# Fitting a minibinder to the acetylase RimI

A glutamate juts from a helix of the target, ribosomal protein S18 acetylase RimI from the FCB group of bacteria, placing a negative charge beside a patch of alanines and aromatic rings. A 68-residue minibinder covers this site with its first and third helices.

Target sequence: MEFRIATAADIPGMSRVRFAVQENQLSDPSLVTPENYREMIGEKGAGWVCAVAGEVVGFSIVDLTEANVWALFVDPTYAGRGIGRKLHDEMLAWSLAQGQQHLWLSTDSGTRAEAFYRKAGWQQTGTAPNGEVRFELSLPAWSSRFQAAE

Starting binder: MTEDERLALRFRELSHELMTAVADGEPTGEIIQKLKNTAEAIEDPAMRERFQLVARVLAKLAEAYQAQ

A model of the two together, with the target as the first chain:
Amino acid sequence: MEFRIATAADIPGMSRVRFAVQENQLSDPSLVTPENYREMIGEKGAGWVCAVAGEVVGFSIVDLTEANVWALFVDPTYAGRGIGRKLHDEMLAWSLAQGQQHLWLSTDSGTRAEAFYRKAGWQQTGTAPNGEVRFELSLPAWSSRFQAAE
Amino acid sequence: MTEDERLALRFRELSHELMTAVADGEPTGEIIQKLKNTAEAIEDPAMRERFQLVARVLAKLAEAYQAQ
């Protein structure tokens, strides 16, 4: 499997993975446009993909202008292989290198995604107007988990 | 593009190589050393310190992934 920069050529694959994950949720998954992806992986932030045999199976996107994890999705048939954790950690490491101090995200309550973020050290700070759980993370605090062994 | 910007781009490329190597169960030591060397070469002191920190973080992440 290959981890690499997300580019505009990856947008159809990223959209397919997002739809595959959101298929078991409410019926409004098509609110995200190709232009939204282009903005996020271009001027606003950066994106990461994991590909297997040339097919996108997972991706993450950070919006540095809003300090937001805009997307983190893994194809359900590839779950449990550490793909999401690696996409998450590379995104955080890159954001920290850019000088970012904090990130936030919103996700549905009672989901695998919520459990993932709690396990990764994100702290719940509230509920968004749409009923999603809001999480926040200090990037310096996250990085300190790896410094003591030096 | 400045030399520091070029080094930052190289650093990002090395981080992709690291994650791929970790996922494939390949040795990571040379990639980690290249990350550290690339960060050390950065001229701007504040930027250098951030990239040096991130190189250490990536090294520890690679160790944690491989210990499972």
């Amino acid at each position: 499997m290959e981890f690499r920069i997300a580019t505009a050529a990856d947008i159809p694959g990223m959209s397919r993975v997002r739809f595959a994950v959101q298929e078991n949720q409410l019926s409004d998954p098509s609110l995200v446009t190709p232009e939204n992806y282009r903005e996020m992986i271009g001027e606003k932030g950066a994106g990461w993909v994991c590909a297997v045999a040339g097919e996108v199976v997972g991706f993450s996107i950070v919006d540095l202008t809003e300090a937001n994890v805009w997307a983190l999705f893994v194809d359900p048939t590839y779950a449990g292989r550490g793909i999401g954790r690696k996409l998450h950690d590379e995104m955080l490491a890159w954001s920290l290198a850019q000088g970012q101090q904090h990130l936030w995200l919103s996700t549905d309550s009672g989901t695998r995604a919520e459990a993932f973020y709690r396990k990764a050290g994100w702290q719940q700070t509230g509920t968004a107007p749409n009923g999603e759980v809001r999480f926040e993370l200090s990037l310096p605090a996250w990085s300190s988990r790896f410094q003591a062994a030096e | 593009m400045t030399e520091d910007e070029r080094l930052a781009l190289r650093f990002r490329e090395l981080s992709h190589e690291l994650m791929t190597a970790v996922a494939d169960g390949e040795p990571t030591g040379e990639i980690i050393q290249k990350l550290k060397n690339t960060a050390e070469a950065i001229e701007d002191p504040a930027m250098r310190e951030r990239f040096q920190l991130v190189a250490r973080v990536l090294a520890k992440l690679a160790e944690a992934y491989q210990a499972q």

All structures and binding outcomes here are computed, not measured.

At the start, binder helix 1 lies across that glutamate, Glu90, and the target's N-terminal strand. Binder helix 3 follows the target helix bearing Asp89, Ala93 and Ala97 and reaches target Trp142 and Phe146. Each mutant is made from the best design so far and compared with it.

## 1. Mutant R12D

What happens when binder Arg12, in helix 1, becomes a short, acidic aspartate?

Prediction: R12D is predicted to improve binding and is carried forward. Arginine rests against target Ile5 and Trp94 and hydrogen-bonds to the backbone of target Gly47, whereas aspartate only grazes Trp94. Binder Ser15 also loses its hydrogen bond to target Glu90. These losses do not explain the gain, though a long, positive side chain may be costly to fit here.

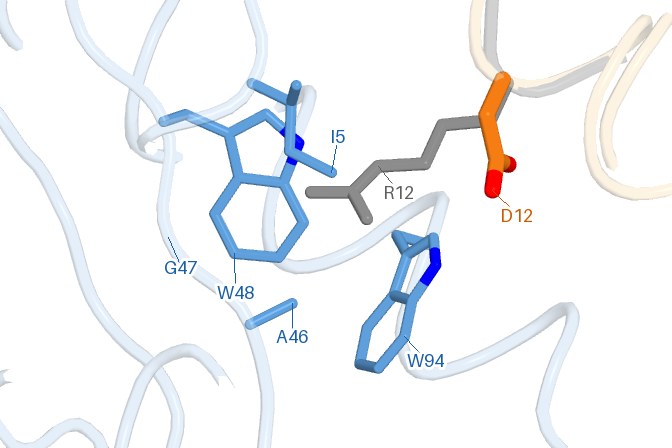
R12D near target Ile5, Gly47 and Trp94, with the old side chain gray, the new one orange and target residues blue. Throughout, dashed lines are the polar contacts of just the one model drawn; a bond that most other predictions lack is treated as absent in the text.

## 2. Mutant L53K

How does a lysine fare in place of binder Leu53, in helix 3?

Prediction: With L53K, predicted affinity decreases sharply, and the edit is dropped. Leucine nestles among target Leu96, Ser143 and Gln147. Lysine finds no consistent partner, and the binder docks differently. A charged group is probably a poor substitute for hydrocarbon beside Leu96.

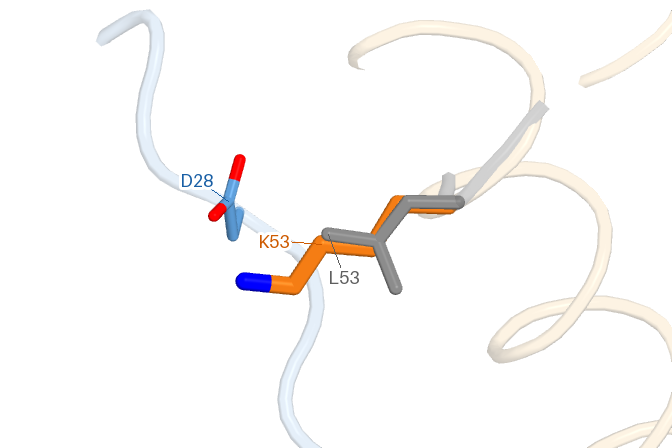
L53K with target Asp28, the old binder superimposed on the new pose.

## 3. Mutant Y65Q

What follows if binder Tyr65, near the end of helix 3, becomes glutamine?

Prediction: Y65Q is predicted to destabilize the complex greatly, so tyrosine stays. Its ring lies against target Arg85, Lys86 and Asp89, and it hydrogen-bonds to Asp89. Glutamine merely brushes Lys86. The loosening spreads: binder His16 loses its backbone hydrogen bond to target Glu90, while binder Met19 and Leu61 part from target Lys86 and Trp142, respectively. Polarity apparently cannot replace the ring's reach and shape.

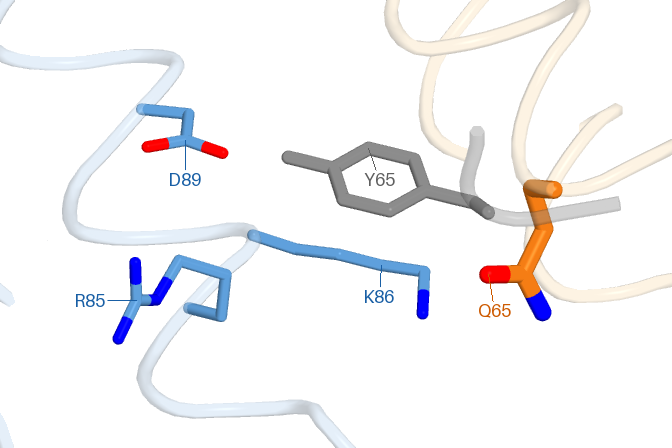
Y65Q beside target Arg85, Lys86 and Asp89.

## 4. Mutant D24L/L61N

What if binder Asp24 in helix 1 becomes leucine while Leu61 in helix 3 becomes asparagine?

Prediction: D24L with L61N underperforms severely in silico and is discarded. Beforehand, Asp24 hydrogen-bonds to the backbone of target Met1, and Leu61 fits against target Asp89, Trp142 and Phe146. The mutant cannot be placed reliably, so its contacts are unknown. A leucine side chain cannot hydrogen-bond, and asparagine offers aromatic rings little nonpolar surface, so either edit could be responsible.

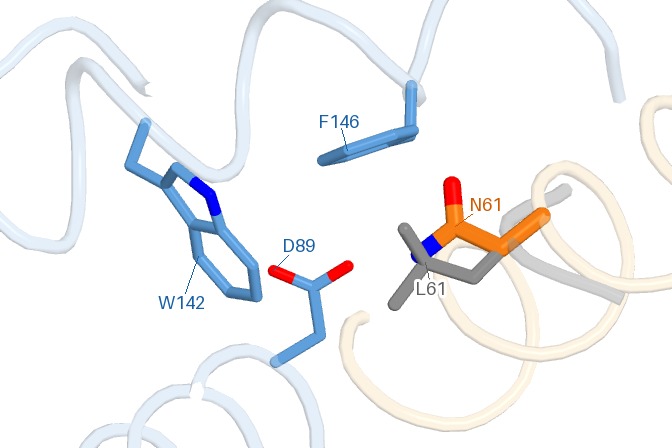
L61N with target Asp89, Trp142 and Phe146, the mutant overlaid on the earlier design's pose.

## 5. Mutant T20A/K60L

How does the complex respond to alanine at binder Thr20 in helix 1 and leucine at Lys60 in helix 3?

Prediction: T20A and K60L together are predicted to impair binding heavily, and neither is kept. Threonine hydrogen-bonds to the backbone of target Phe3, a residue alanine hardly reaches. Leucine, like lysine, leans on target Phe146. Binder His16 loses its contact with target Arg4 and its backbone bond to Glu90, and binder Ala23 leaves target Met1, although binder Arg50 gains target Leu96. This suggests a loosened helix 1, but neither edit is tested alone.

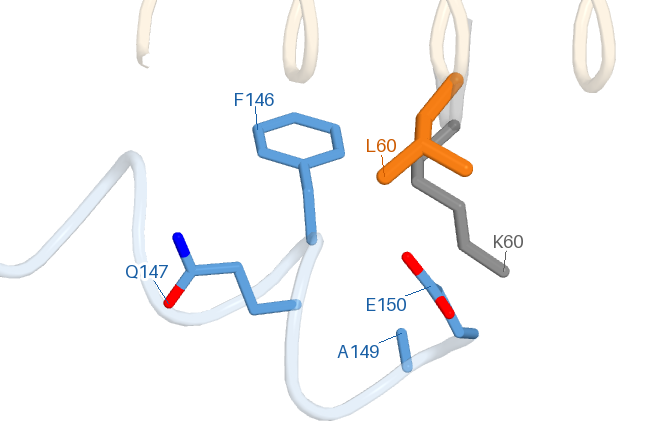
K60L near target Phe146, Gln147, Ala149 and Glu150.

## 6. Mutant F51H

Does it matter if binder Phe51, in helix 3, becomes the more polar histidine?

Prediction: F51H leaves predicted affinity about the same, and phenylalanine remains. Either ring covers target Ala97, which binder Arg50 now also lies against. Alanine's small methyl group seems about equally well served by both rings.

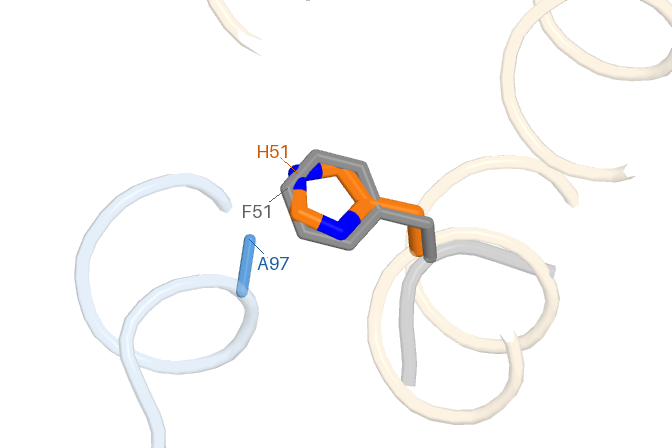
F51H next to target Ala97.

## 7. Mutant D24N

What is the effect of turning binder Asp24 into its neutral counterpart, asparagine?

Prediction: D24N outperforms the best design so far in silico and takes its place. Both residues hydrogen-bond to the backbone of target Met1, so the contacts alone give no explanation. An amide can donate as well as accept hydrogen bonds and sheds water more easily than a carboxylate, which may suit this stretch of backbone.

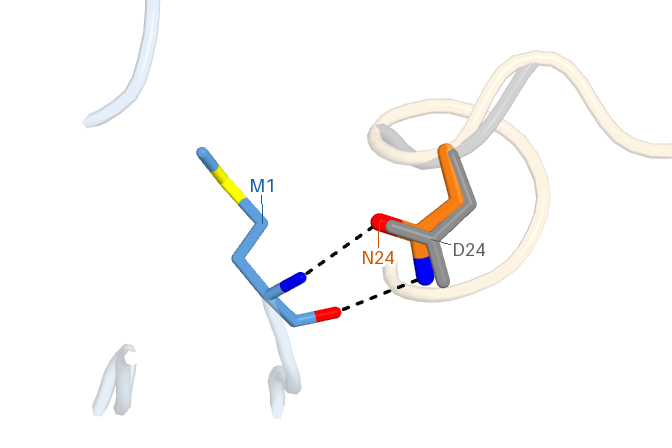
D24N beside target Met1.

## 8. Mutant F51H

With binder Asn24 in place, how does histidine compare with Phe51?

Prediction: F51H again performs on a par in silico and is not adopted. The ring still meets target Ala97, and binder Arg50 adds contacts with target Ala97 and Gln98. Extra contacts need not raise predicted affinity.

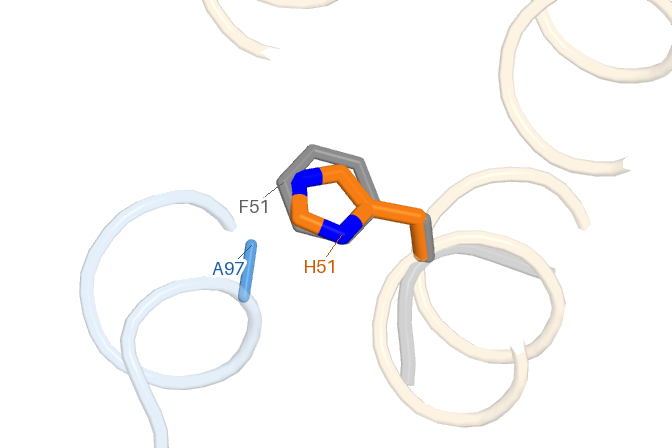
F51H with target Ala97.

## 9. Mutant V54Q/Y65F

What comes of changing binder Val54 to glutamine and Tyr65 to phenylalanine, both in helix 3?

Prediction: V54Q with Y65F is predicted to destabilize the complex severely, and both edits are set aside. Valine occupies a nonpolar patch formed by target Ala93, Leu96 and Ala97, while tyrosine touches target Lys86 and hydrogen-bonds to Asp89. No dependable arrangement emerges for the mutant. Glutamine may be too long and polar for the patch, and phenylalanine lacks the bonding hydroxyl, but their effects cannot be separated.

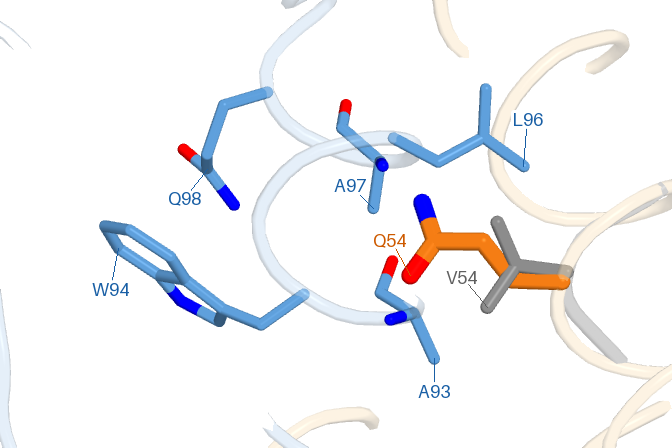
V54Q with target Ala93, Leu96 and Ala97, the mutant overlaid on the earlier design's pose.

## 10. Mutant Y65L

How does nonpolar leucine compare with binder Tyr65?

Prediction: Predicted affinity decreases steeply with Y65L, so tyrosine is retained. Leucine preserves the contact with target Lys86 but forfeits the hydrogen bond to target Asp89. Together with Y65Q, this suggests that the position needs a hydrogen-bonding group held out on a long, rigid side chain.

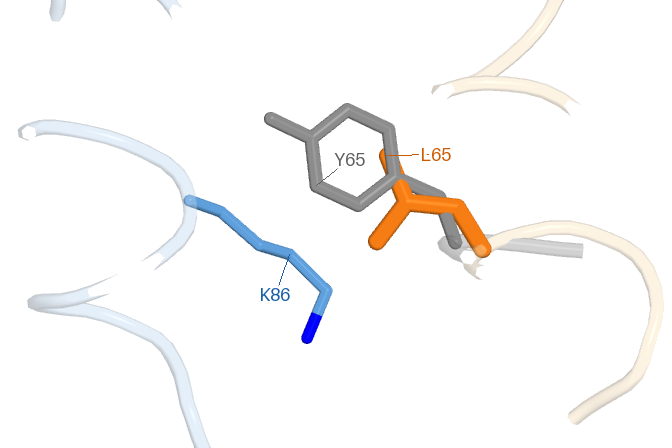
Y65L with target Lys86, the old binder superimposed on the new pose.

## 11. Mutant D12I/N24E

What happens in helix 1 when binder Asp12 becomes isoleucine and Asn24 becomes glutamate?

Prediction: D12I with N24E underperforms by a wide margin in silico and is dropped. The contacts do not show why. Isoleucine sits more fully against target Trp94, glutamate keeps the bond to the backbone of target Met1, and binder Ser15 regains its bond to target Glu90. Bulk at position 12 or renewed charge at 24 could be the cost, each consistent with the earlier single edits.

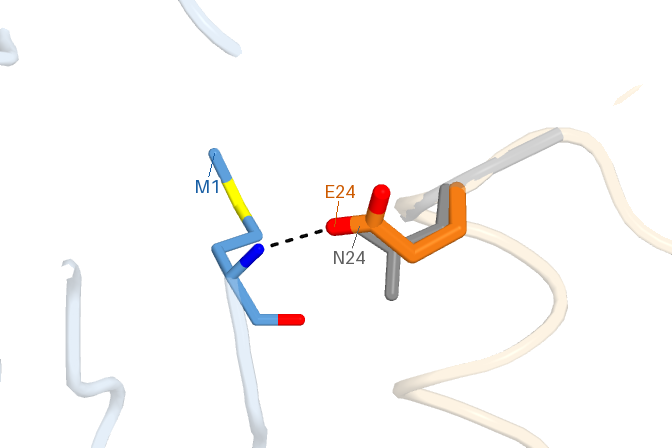
N24E beside target Met1.

## 12. Mutant A23P

What does proline do in place of binder Ala23, late in helix 1?

Prediction: A23P is predicted to impair binding greatly, and alanine stays. Both residues touch target Met1 and Phe3, so the cause probably lies elsewhere. Proline lacks the backbone amide hydrogen that a helix uses, and it may strain the turn that presents binder Thr20 and Asn24 to the target.

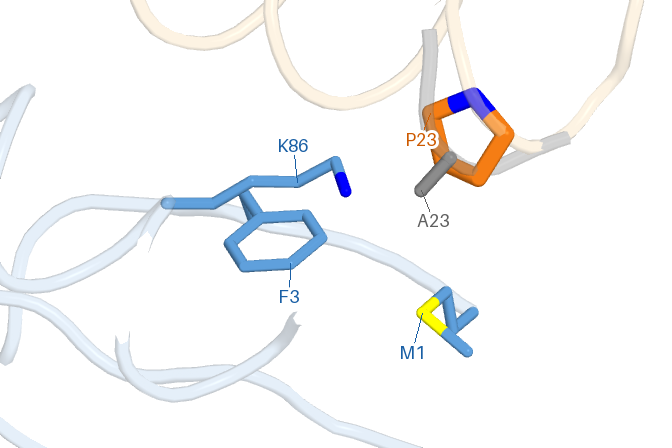
A23P among target Met1, Phe3 and Lys86.

## 13. Mutant H16S/F51H

What if binder His16 in helix 1 shrinks to serine while Phe51 becomes histidine?

Prediction: With H16S and F51H, predicted affinity increases, and both are carried forward. Serine gives up target Ile5 but keeps the contact with target Arg4 and the side-chain and backbone hydrogen bonding to Glu90. His51 stays on target Ala97. Elsewhere, binder Asp12 gains a hydrogen bond to target Trp94, binder Arg50 settles against target Ala97 and Gln98, and binder Leu53 leaves target Ser143.

Because F51H alone is neutral on the same design, H16S is the likelier source of the gain, though it may depend on its partner. Serine perhaps satisfies Glu90 with less crowding.

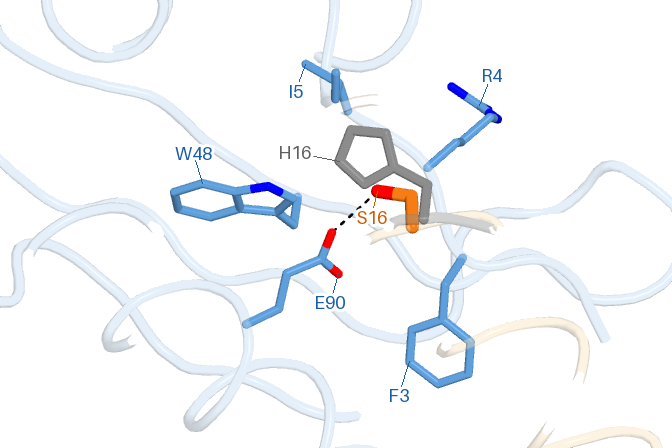
H16S near target Arg4, Ile5 and Glu90.

## 14. Mutant A23D/H51Y

How do aspartate at binder Ala23 and tyrosine at His51 affect the complex?

Prediction: A23D with H51Y makes little difference to predicted binding and is not kept. Aspartate retains alanine's contacts with target Met1, Phe3 and Lys86 and adds a salt bridge to Lys86. Tyrosine still covers target Ala97 and adds a hydrogen bond to Gln98. The new polar interactions may only repay the cost of displacing water.

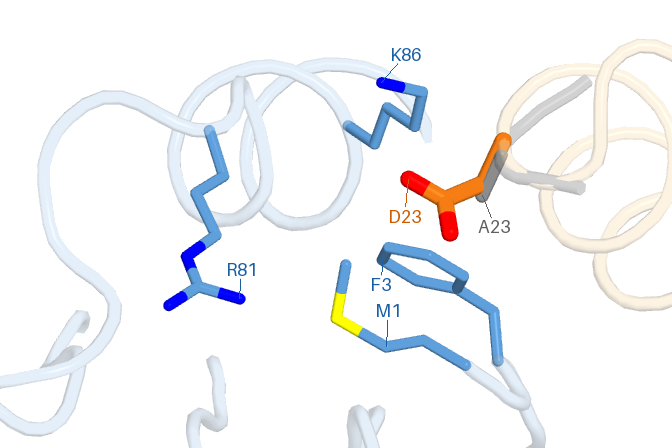
A23D among target Met1, Phe3, Arg81 and Lys86.

## 15. Mutant D12S

What results when binder Asp12 becomes an uncharged serine?

Prediction: Predicted affinity holds roughly steady with D12S, and aspartate remains. The hydrogen bond to target Trp94 gives way to glancing contacts with target Ile5, Glu90 and Trp94. Neither that bond nor the negative charge seems essential, so the benefit of R12D may come from removing arginine.

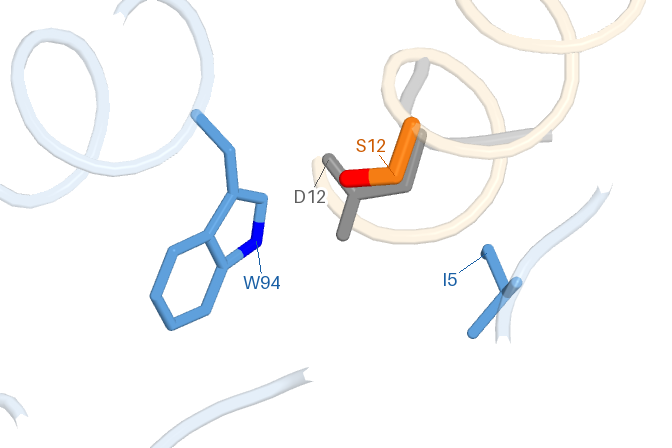
D12S near target Ile5 and Trp94.

## 16. Mutant H51Y/K60Y

How does helix 3 fare with tyrosines replacing binder His51 and Lys60?

Prediction: H51Y with K60Y roughly matches the best design so far in silico, and neither edit is adopted. Tyr51 keeps target Ala97 and hydrogen-bonds to Gln98, while Tyr60 lies on target Phe146 as lysine does. Both positions appear tolerant, although opposing effects could cancel.

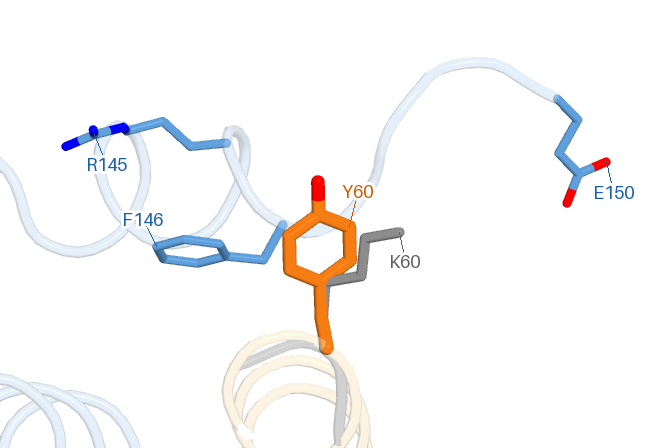
K60Y near target Arg145, Phe146 and Glu150.

## What this target wants from a binder

The best design overall carries R12D, H16S, D24N and F51H. It far outperforms the starting binder in silico, and its interface is modelled with confidence.

Final binder: MTEDERLALRFDELSSELMTAVANGEPTGEIIQKLKNTAEAIEDPAMRERHQLVARVLAKLAEAYQAQ

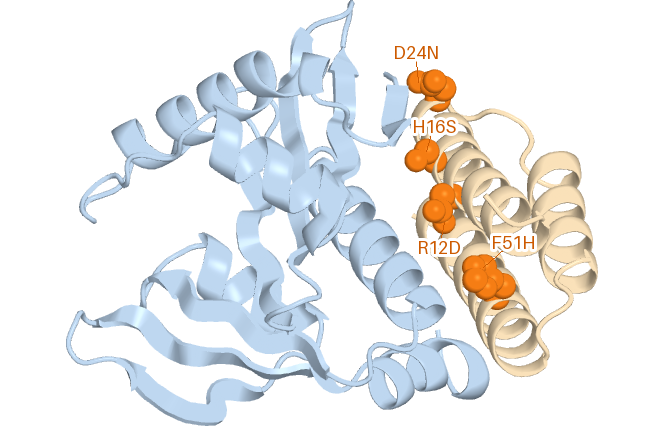
The whole final complex, with the target pale blue, the binder pale orange and side chains that differ from the start as orange spheres.

Along binder helix 1, the predictions favor compact side chains: aspartate or serine at 12 beside target Trp94, serine at 16 for target Glu90, and neutral asparagine at 24 for the backbone of target Met1. Binder Thr20 bonds to the backbone of target Phe3, and binder Met19, never edited, spans target Phe3, Lys86 and Glu90.

Along binder helix 3, they favor nonpolar Leu53 against target Leu96, and Tyr65 reaching target Lys86 and Asp89. Binder Val54 and Leu61 cover the target's alanine patch and aromatic rings and are probably best left nonpolar, though that evidence comes from paired edits. Binder position 51 accepts several kinds of ring, and 60 appears to accept lysine or tyrosine.

The predictions argue against giving the binder arginine at 12, proline at 23, a negative charge at 24, lysine at 53, or glutamine or leucine at 65.